# Swapping residues in a minibinder against a DUF2383 domain-containing protein

The target is a DUF2383 domain-containing protein from Flavobacterium.

Target sequence: MNPEIAINVLNSFIIINNDRIERYKVASRDITNYSLKKAFENFQKTSQKCKMELSKEIIKLGGTPLQDKSSFNSVSKFWLAVKNNFIYKDIKKLISSCEINENEVMKTYYDTIYSNRDLLTDNQQLMLSEQYFSINTEHYEIKSFKDNFFISAV

Starting binder: MDDDDDDDDDDDDYRRELEEKEELNEEMIKTLKGRLDELKERAERKKDSGDPDDDDDLVERIEKLIEKFMEDLEEFDEEYDKFSR

Structure prediction before any mutation:
């Protein structure tokens, strides 16, 4: 068995979860709604748990977890400037942006699991599927906040 | 409603994104069910194996995950239907 492909796949999910933690950390800075702020803090905790599970598996395979690696910097320089404005200006746009990012994370999870299903062990695939479910549950929570804020506007 | 148009593209985009998410979740469930069937068949054939706990644990975990996934999809469909109406 060649574990290098599994290690690379698992490390790509560490990067995704690092980016997710950073997004909710920045998004939560100026939120005054307690329930939304608490939800964003919980989403960060979910991704930290995912990273811990990924790191444990990578170490078991003989690899080195990429705990400090992030695509956030190269992809997000323009986004970071825009996000500072969104954080201070419009909660609906912030929630919509979070929802879009969650869809991208979930699609990446599915596509990567499916594309590598013959290269990952059953336990590795299940771990990633459980992480997908946790994020999916939190995406429904974001959607509920979006619905509540749109209803309040009416 | 200063940013609202009752037939606006934002509502159509929102519907499309919800439908894409539902399709993605349905594909995920299908994949999990296929994996469950494969694992059950392997567990049946592997009677001389020293790993029945690992296979039994994996089967139980996948079954539980599919069940909760299906429950969440049903709750989401109910909320989507209320919002869309």
């Amino acid at each position: 068995m060649n574990p290098e492909i599994a290690i690379n796949v698992l490390n790509s999910f560490i990067i995704i979860n690092n980016d997710r933690i950073e997004r909710y950390k920045v998004a939560s800075r100026d939120i005054t709604n307690y329930s939304l702020k608490k939800a964003f803090e919980n989403f960060q905790k979910t991704s930290q748990k995912c990273k811990m599970e990924l790191s444990k598996e990578i170490i078991k395979l003989g690899g080195t977890p990429l705990q400090d690696k992030s695509s956030f910097n190269s992809v997000s320089k323009f986004w970071l400037a825009v996000k500072n404005n969104f954080i201070y200006k419009d909660i609906k746009k912030l929630i919509s942006s979070c929802e879009i990012n969650e869809n991208e994370v979930m699609k990446t999870y599915y596509d990567t699991i499916y594309s590598n299903r013959d290269l990952l062990t059953d336990n590795q695939q299940l771990m990633l599927s459980e992480q997908y479910f946790s994020i999916n549950t939190e995406h429904y929570e974001i959607k509920s906040f979006k619905d509540n804020f749109f209803i309040s506007a009416v | 409603m200063d940013d609202d148009d009752d037939d606006d593209d934002d509502d159509d985009d929102y519907r499309r994104e919800l439908e894409e998410k539902e399709e993605l979740n349905e594909e995920m469930i299908k994949t999990l069910k296929g994996r469950l069937d494969e694992l059950k068949e392997r567990a049946e054939r592997k009677k001389d194996s020293g790993d029945p706990d690992d296979d039994d644990d994996l089967v139980e975990r996948i079954e539980k995950l599919i069940e909760k996934f299906m429950e969440d999809l049903e709750e989401f469909d109910e909320e989507y239907d209320k919002f869309s109406r």

All structures and binding outcomes here are computed, not measured.

## Trial 1: R61W/F76L

For the R61W/F76L variant, the predicted strength of binding shrinks sharply relative to the starting design, our baseline. On the binder's second helix, R61 hydrogen-bonds to target N123, lies against L126 and forms a salt bridge with E130, while binder F76 rests on target Y140. Tryptophan cannot supply arginine's charge, and leucine lacks an aromatic ring. Either loss could matter, but the variant has no reliable pose to inspect.

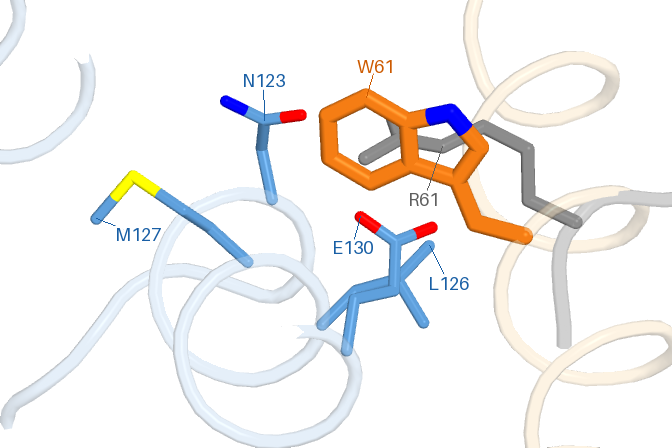
R61W is shown near target N123, L126, M127 and E130, with the variant laid onto the earlier pose, the old side chain gray, the new one orange and target residues blue. In every panel, a dashed line is a polar contact in that particular model; the description keeps to bonds found in a majority of the models.

## Trial 2: M28Q/R35L

The M28Q/R35L variant's modelled grip on the target is far looser than before. Both positions lie on the binder's first helix, where M28 nestles against target Y110, S129 and Y132, and R35 pairs with target D122. The swaps put a polar amide among aromatic rings and a hydrocarbon beside an acid. No dependable complex emerges, so their effects cannot be separated.

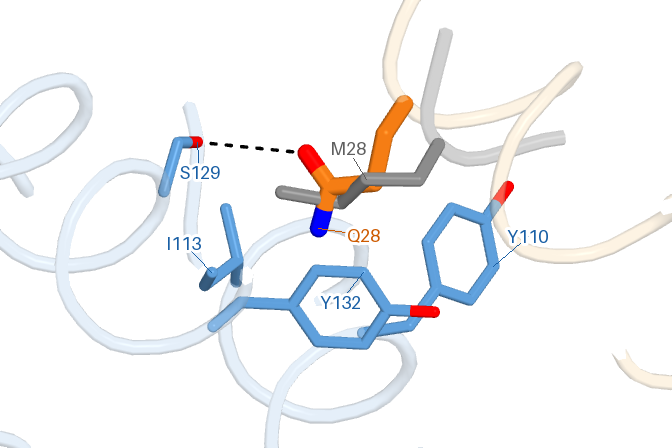
M28Q is shown with target Y110, I113, S129 and Y132.

## Trial 3: E17L/M28N

Here is the call for E17L/M28N: predicted binding is down. Binder E17, on the first helix, sits near the like-charged target E99. Leucine removes that repulsion and settles against target E99, I100 and N103. The shorter N28 keeps target Y110 and Y132 but no longer reaches S129. Poorer filling at position 28 may outweigh any gain at 17, though neither swap is tested alone.

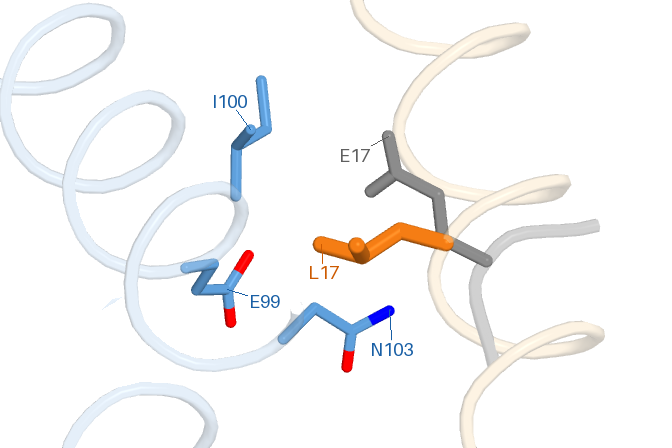
E17L is shown with target E99, I100 and N103.

## Trial 4: K21R/T31R/R61M/L73N

What K21R/T31R/R61M/L73N produces, where the target is concerned, is much weaker predicted binding. In the baseline, binder K21 hydrogen-bonds to target N136 and H139, while binder T31 grazes target Y110 and Y114, and binder L73 grazes target Y140. The arginines add bulk to the first helix, and methionine at 61 gives up the salt bridge to target E130. The variant cannot be placed with confidence, leaving the cause open.

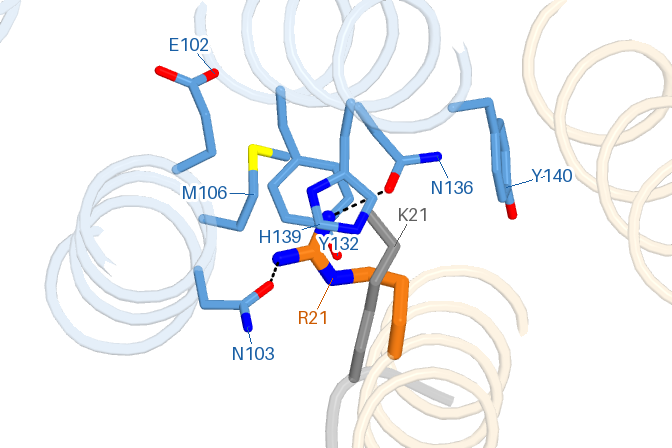
K21R is shown with target E102, N103, M106, Y132, N136, H139 and Y140.

## Trial 5: N25M/M28Q/K68Q/F76Y

For N25M/M28Q/K68Q/F76Y, the computed strength of binding falls steeply. Binder N25, on the first helix, hydrogen-bonds to target Y132, N136 and Y140, whereas methionine only brushes N136. Binder Q28 keeps the target's Y110 and Y132 but loses S129, and on the second helix Q68 and Y76 retain target F133 and Y140, respectively. Binder K21 and L24 also lose some packing. The vanished hydrogen bonds at 25 are the likeliest explanation.

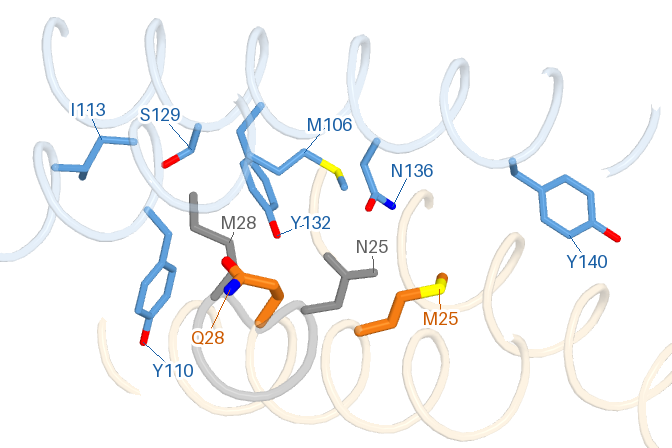
M28Q and N25M are shown with target M106, Y110, I113, S129, Y132, N136 and Y140.

## Trial 6: M28F/L39D

The M28F/L39D variant's grip is predicted to be much looser than the baseline's. Phenylalanine keeps the partners of binder M28 and adds target I113. Farther along the first helix, however, L39 only skims target D122, and aspartate there sets one negative charge beside another. That repulsion plausibly overwhelms the added packing, although the larger ring may also fit poorly.

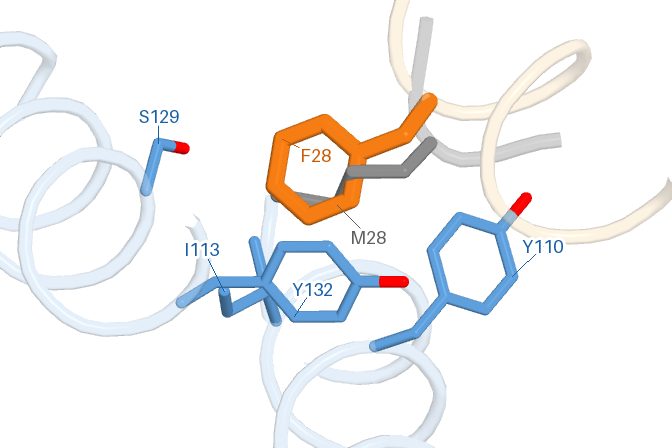
M28F is shown with target Y110, I113, S129 and Y132.

## Trial 7: Y14D/N25L/R42K/F69V

The call for Y14D/N25L/R42K/F69V is that modelled binding is down. Binder D14 loses the tyrosine's hydrogen bond to target D147, and L25 trades the asparagine's hydrogen bonds for packing on target M106 and H139. Binder K42 preserves the salt bridge to target D122, while the smaller V69 holds target F133 but releases Y132. The pose shifts, and binder K21 loses its hydrogen bonds too. The new packing seems not to repay these losses.

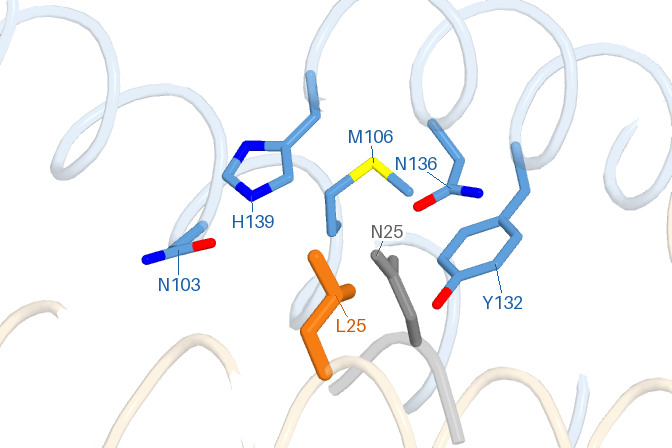
N25L is shown with target N103, M106, Y132, N136 and H139, with the old binder laid onto the new pose.

## Trial 8: N25M/F83L

N25M/F83L produces weaker predicted binding to the target. Methionine again forfeits the hydrogen bonds of binder N25, making only glancing contact with target Y132 and N136. Near the end of the second helix, F83 leans on target D147, but leucine finds no lasting partner. The recurring pattern suggests that position 25 benefits from its small amide, though the lost ring may contribute.

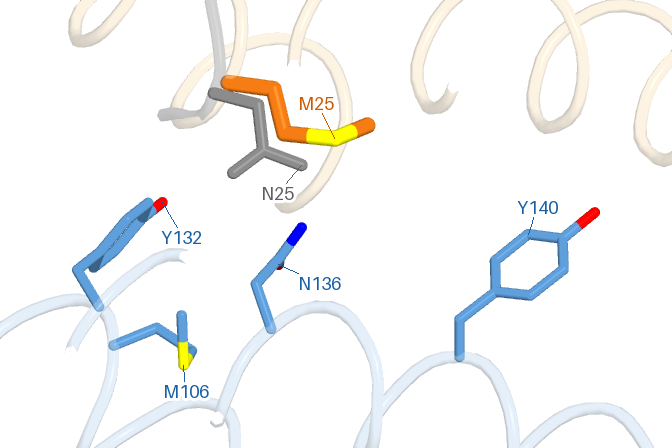
N25M is shown with target M106, Y132, N136 and Y140.

## Trial 9: E27P/R42W

With E27P/R42W, the expected strength of binding drops dramatically. Binder E27 lies against target Y110, and binder R42 forms a salt bridge with target D122. Proline lacks the backbone NH that a helix needs and may distort the first helix, while tryptophan removes the charge pairing. Both explanations remain inferences, since no trustworthy pose appears.

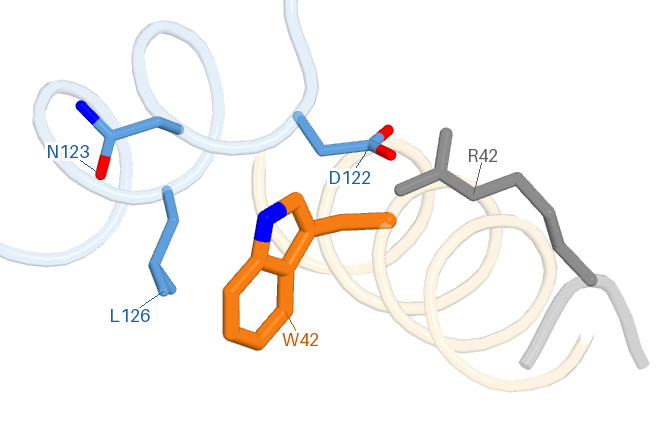
R42W is shown near target D122, N123 and L126, with the variant laid onto the earlier pose.

## Trial 10: D3L/R35Q

The D3L/R35Q variant's computed grip on the target is tighter than before. Position 3, in the binder's acidic N-terminal loop, makes no persistent target contact with either side chain. At 35, glutamine replaces the salt bridge to target D122 with a hydrogen bond to that residue's backbone. A neutral amide may suffice because binder R42 already pairs with the acid, but the loop swap could also help. Both swaps enter the baseline.

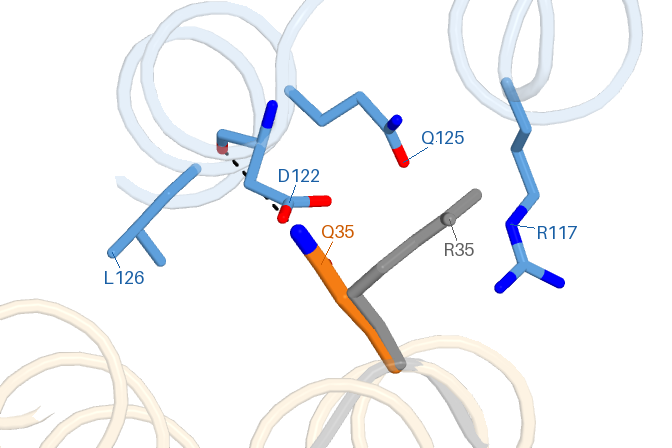
R35Q is shown with target R117, D122, Q125 and L126.

## Trial 11: D2N/D4N/L18R/D72R

Here is the prediction for D2N/D4N/L18R/D72R: binding is up. The loop swaps remove negative charge without engaging the target. On the binder's first helix, L18 rests on target K143, whereas R18 forms a salt bridge with target D147 despite lying near K143's positive charge.

On the second helix, D72 touches target F133 and hydrogen-bonds to T137. Arginine keeps both partners, adds packing on target T137 and Y140, and hydrogen-bonds to N136. Its long chain and polar tip seem suited to this mix of rings and polar groups.

The pose shifts: binder I29 gains target Y132, binder T31 settles onto target Y110 and Y114, and binder K21 loses target N136 and H139. No swap can be credited alone, and all four join the baseline.

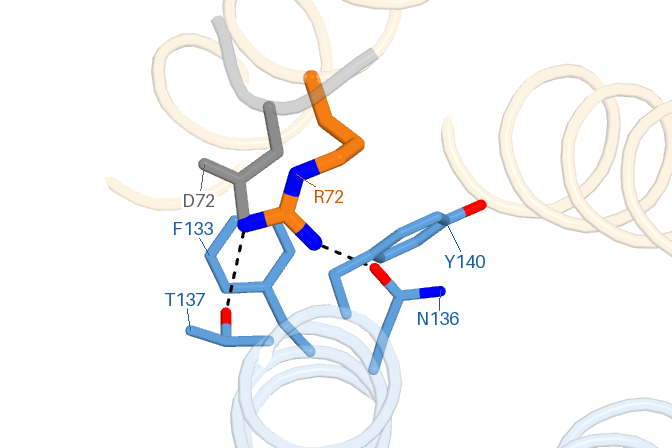
D72R is shown with target F133, N136, T137 and Y140.

## Trial 12: N25Q/Q35D/L39I/R61I

What N25Q/Q35D/L39I/R61I produces is far weaker modelled binding. In the new baseline, binder N25 hydrogen-bonds to target H139, Q35 lies against target R117, and L39 against target D122 and L126. The swaps lengthen the amide at 25, add an acid near D122, change the branching at 39 and remove binder R61's charge. As with both earlier variants lacking R61, no credible pose is found, which implicates that arginine without isolating it.

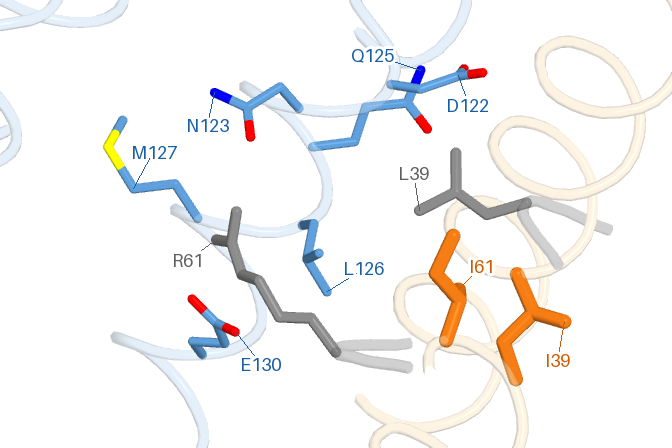
R61I and L39I are shown near target D122, N123, Q125, L126, M127 and E130, with the variant laid onto the earlier pose.

## Trial 13: L32M/F76V

For the L32M/F76V variant, the predicted strength of binding persists at about the same level. Binder L32, on the first helix, sits against target Y110, I113 and Y132, and methionine keeps the tyrosines while exchanging I113 for S129. Binder V76 still reaches target Y140. A little packing is lost elsewhere, but both sites appear to accept another nonpolar shape. The baseline stays.

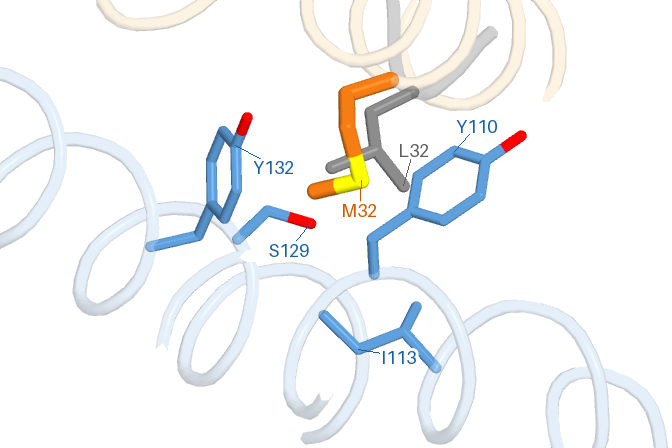
L32M is shown with target Y110, I113, S129 and Y132.

## Trial 14: T31N/F76Y

The T31N/F76Y variant's modelled grip is scarcely tighter or looser than before. Binder N31 stays against target Y110 and adds a hydrogen bond to it, but loses the threonine's contact with Y114. Binder Y76 keeps target Y140 and hydrogen-bonds to N136. New hydrogen bonds may merely replace those made with water, which could explain the lack of gain. Neither swap is kept.

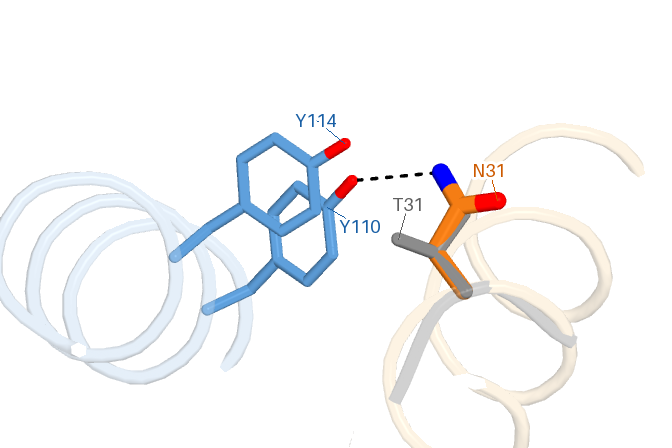
T31N is shown with target Y110 and Y114.

## Trial 15: M28Q/K68Q

The call for M28Q/K68Q is that predicted binding is essentially flat. Binder M28 now lies against target K107 and Y110. Glutamine keeps Y110, loses K107, and both touches and hydrogen-bonds to Y132, while binder F69 loses that tyrosine. Binder Q68 meets target F133 just as lysine does, suggesting that the charge is dispensable. M28Q's earlier setbacks may therefore reflect its companion swaps or the older pose. The baseline is unchanged.

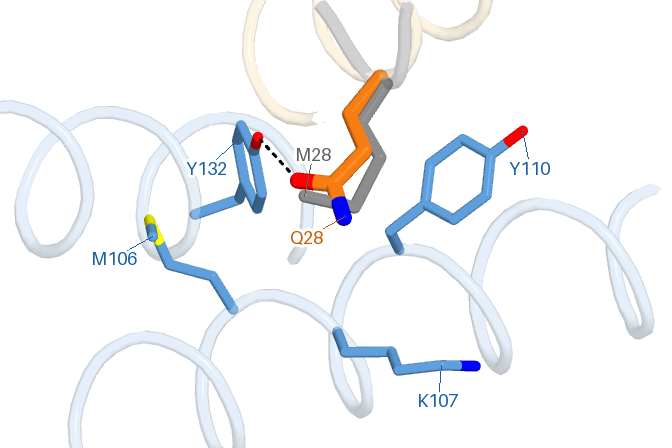
M28Q is shown with target M106, K107, Y110 and Y132.

## Trial 16: L39K/R72I

L39K/R72I produces much weaker computed binding to the target. Binder K39 gains a salt bridge to target D122 but gives up leucine's contact with L126. Binder I72 still covers target F133, T137 and Y140, yet cannot make arginine's hydrogen bonds to N136 and T137. The pose shifts, and binder I29, T31 and L32 each lose contact with a target tyrosine. Both the polar tip at 72 and the nonpolar contact at 39 may help hold the helices in place.

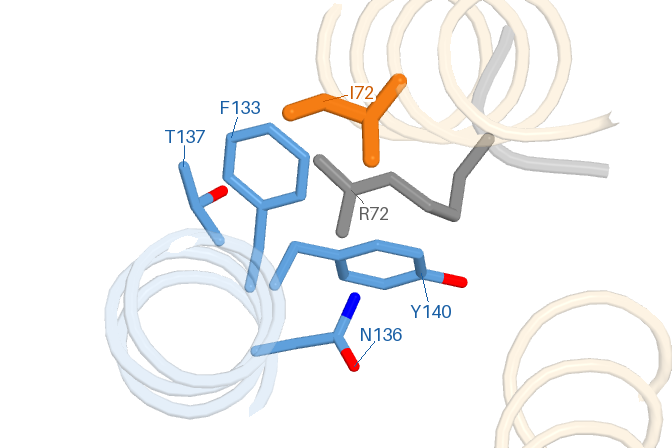
R72I is shown with target F133, N136, T137 and Y140.

## Trial 17: M28Q/F76Y

For M28Q/F76Y, the expected strength of binding holds roughly steady. Binder Q28 again trades target K107 for a hydrogen bond to Y132, while Y76 keeps target Y140 and bonds to N136. Binder E79 also picks up target Y140, but binder F69 loses target Y132. Gains and losses apparently balance, and neither swap is carried forward.

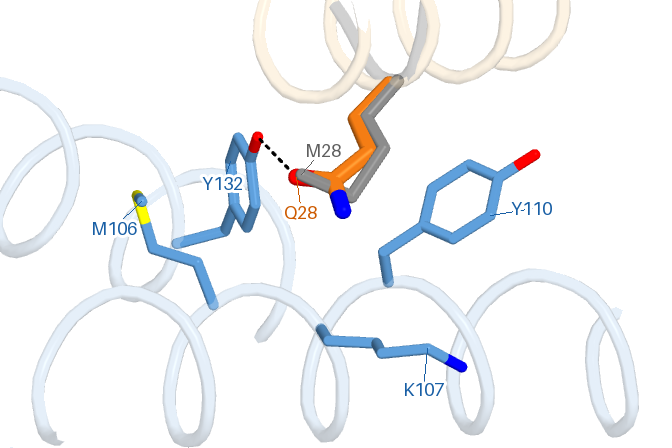
M28Q is shown with target M106, K107, Y110 and Y132.

## The resulting design

The best design is the baseline from trial 11, carrying D2N/D3L/D4N/L18R/R35Q/D72R. It is predicted to bind far better than the starting design, with a confidently modelled interface.

Final binder: MNLNDDDDDDDDDYRREREEKEELNEEMIKTLKGQLDELKERAERKKDSGDPDDDDDLVERIEKLIEKFMERLEEFDEEYDKFSR

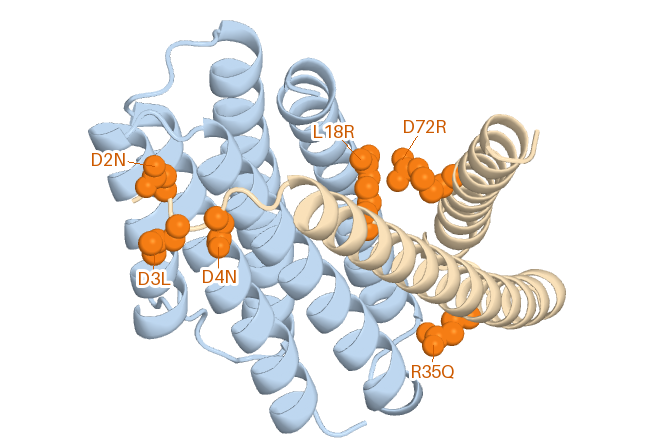
The whole final complex is shown with the target pale blue, the binder pale orange and side chains that differ from the start as orange spheres.

## What this target wants from a binder

The predictions favor two helices that cover the target's exposed rings and nonpolar groups. Binder M28, I29, T31 and L32 cover the patch around target Y110 and Y132, while L39, I62, L65, K68, F69 and F76 span target L126, F133 and Y140. There is latitude here: methionine at 32, asparagine at 31, glutamine at 28 or 68, and valine or tyrosine at 76 are tolerated in the pairs tried on the best design.

Around that core, the predictions favor long, positive binder side chains facing target acids: R18 at D147, R42 at D122 and R61 at E130. The charges reverse where binder E22 meets target K143. Arginine at 72 combines packing with hydrogen bonds to target N136 and T137, and the favored amides are asparagine at 25 and glutamine at 35. A less acidic N-terminal loop accompanies both gains, though contacts do not explain its role.

The predictions disfavor replacing binder R61 or N25, stripping the polar tip from R72, placing acids near target D122, and putting proline within the first helix. Because every trial combines swaps, these preferences are inferred from patterns and none is established for a single residue.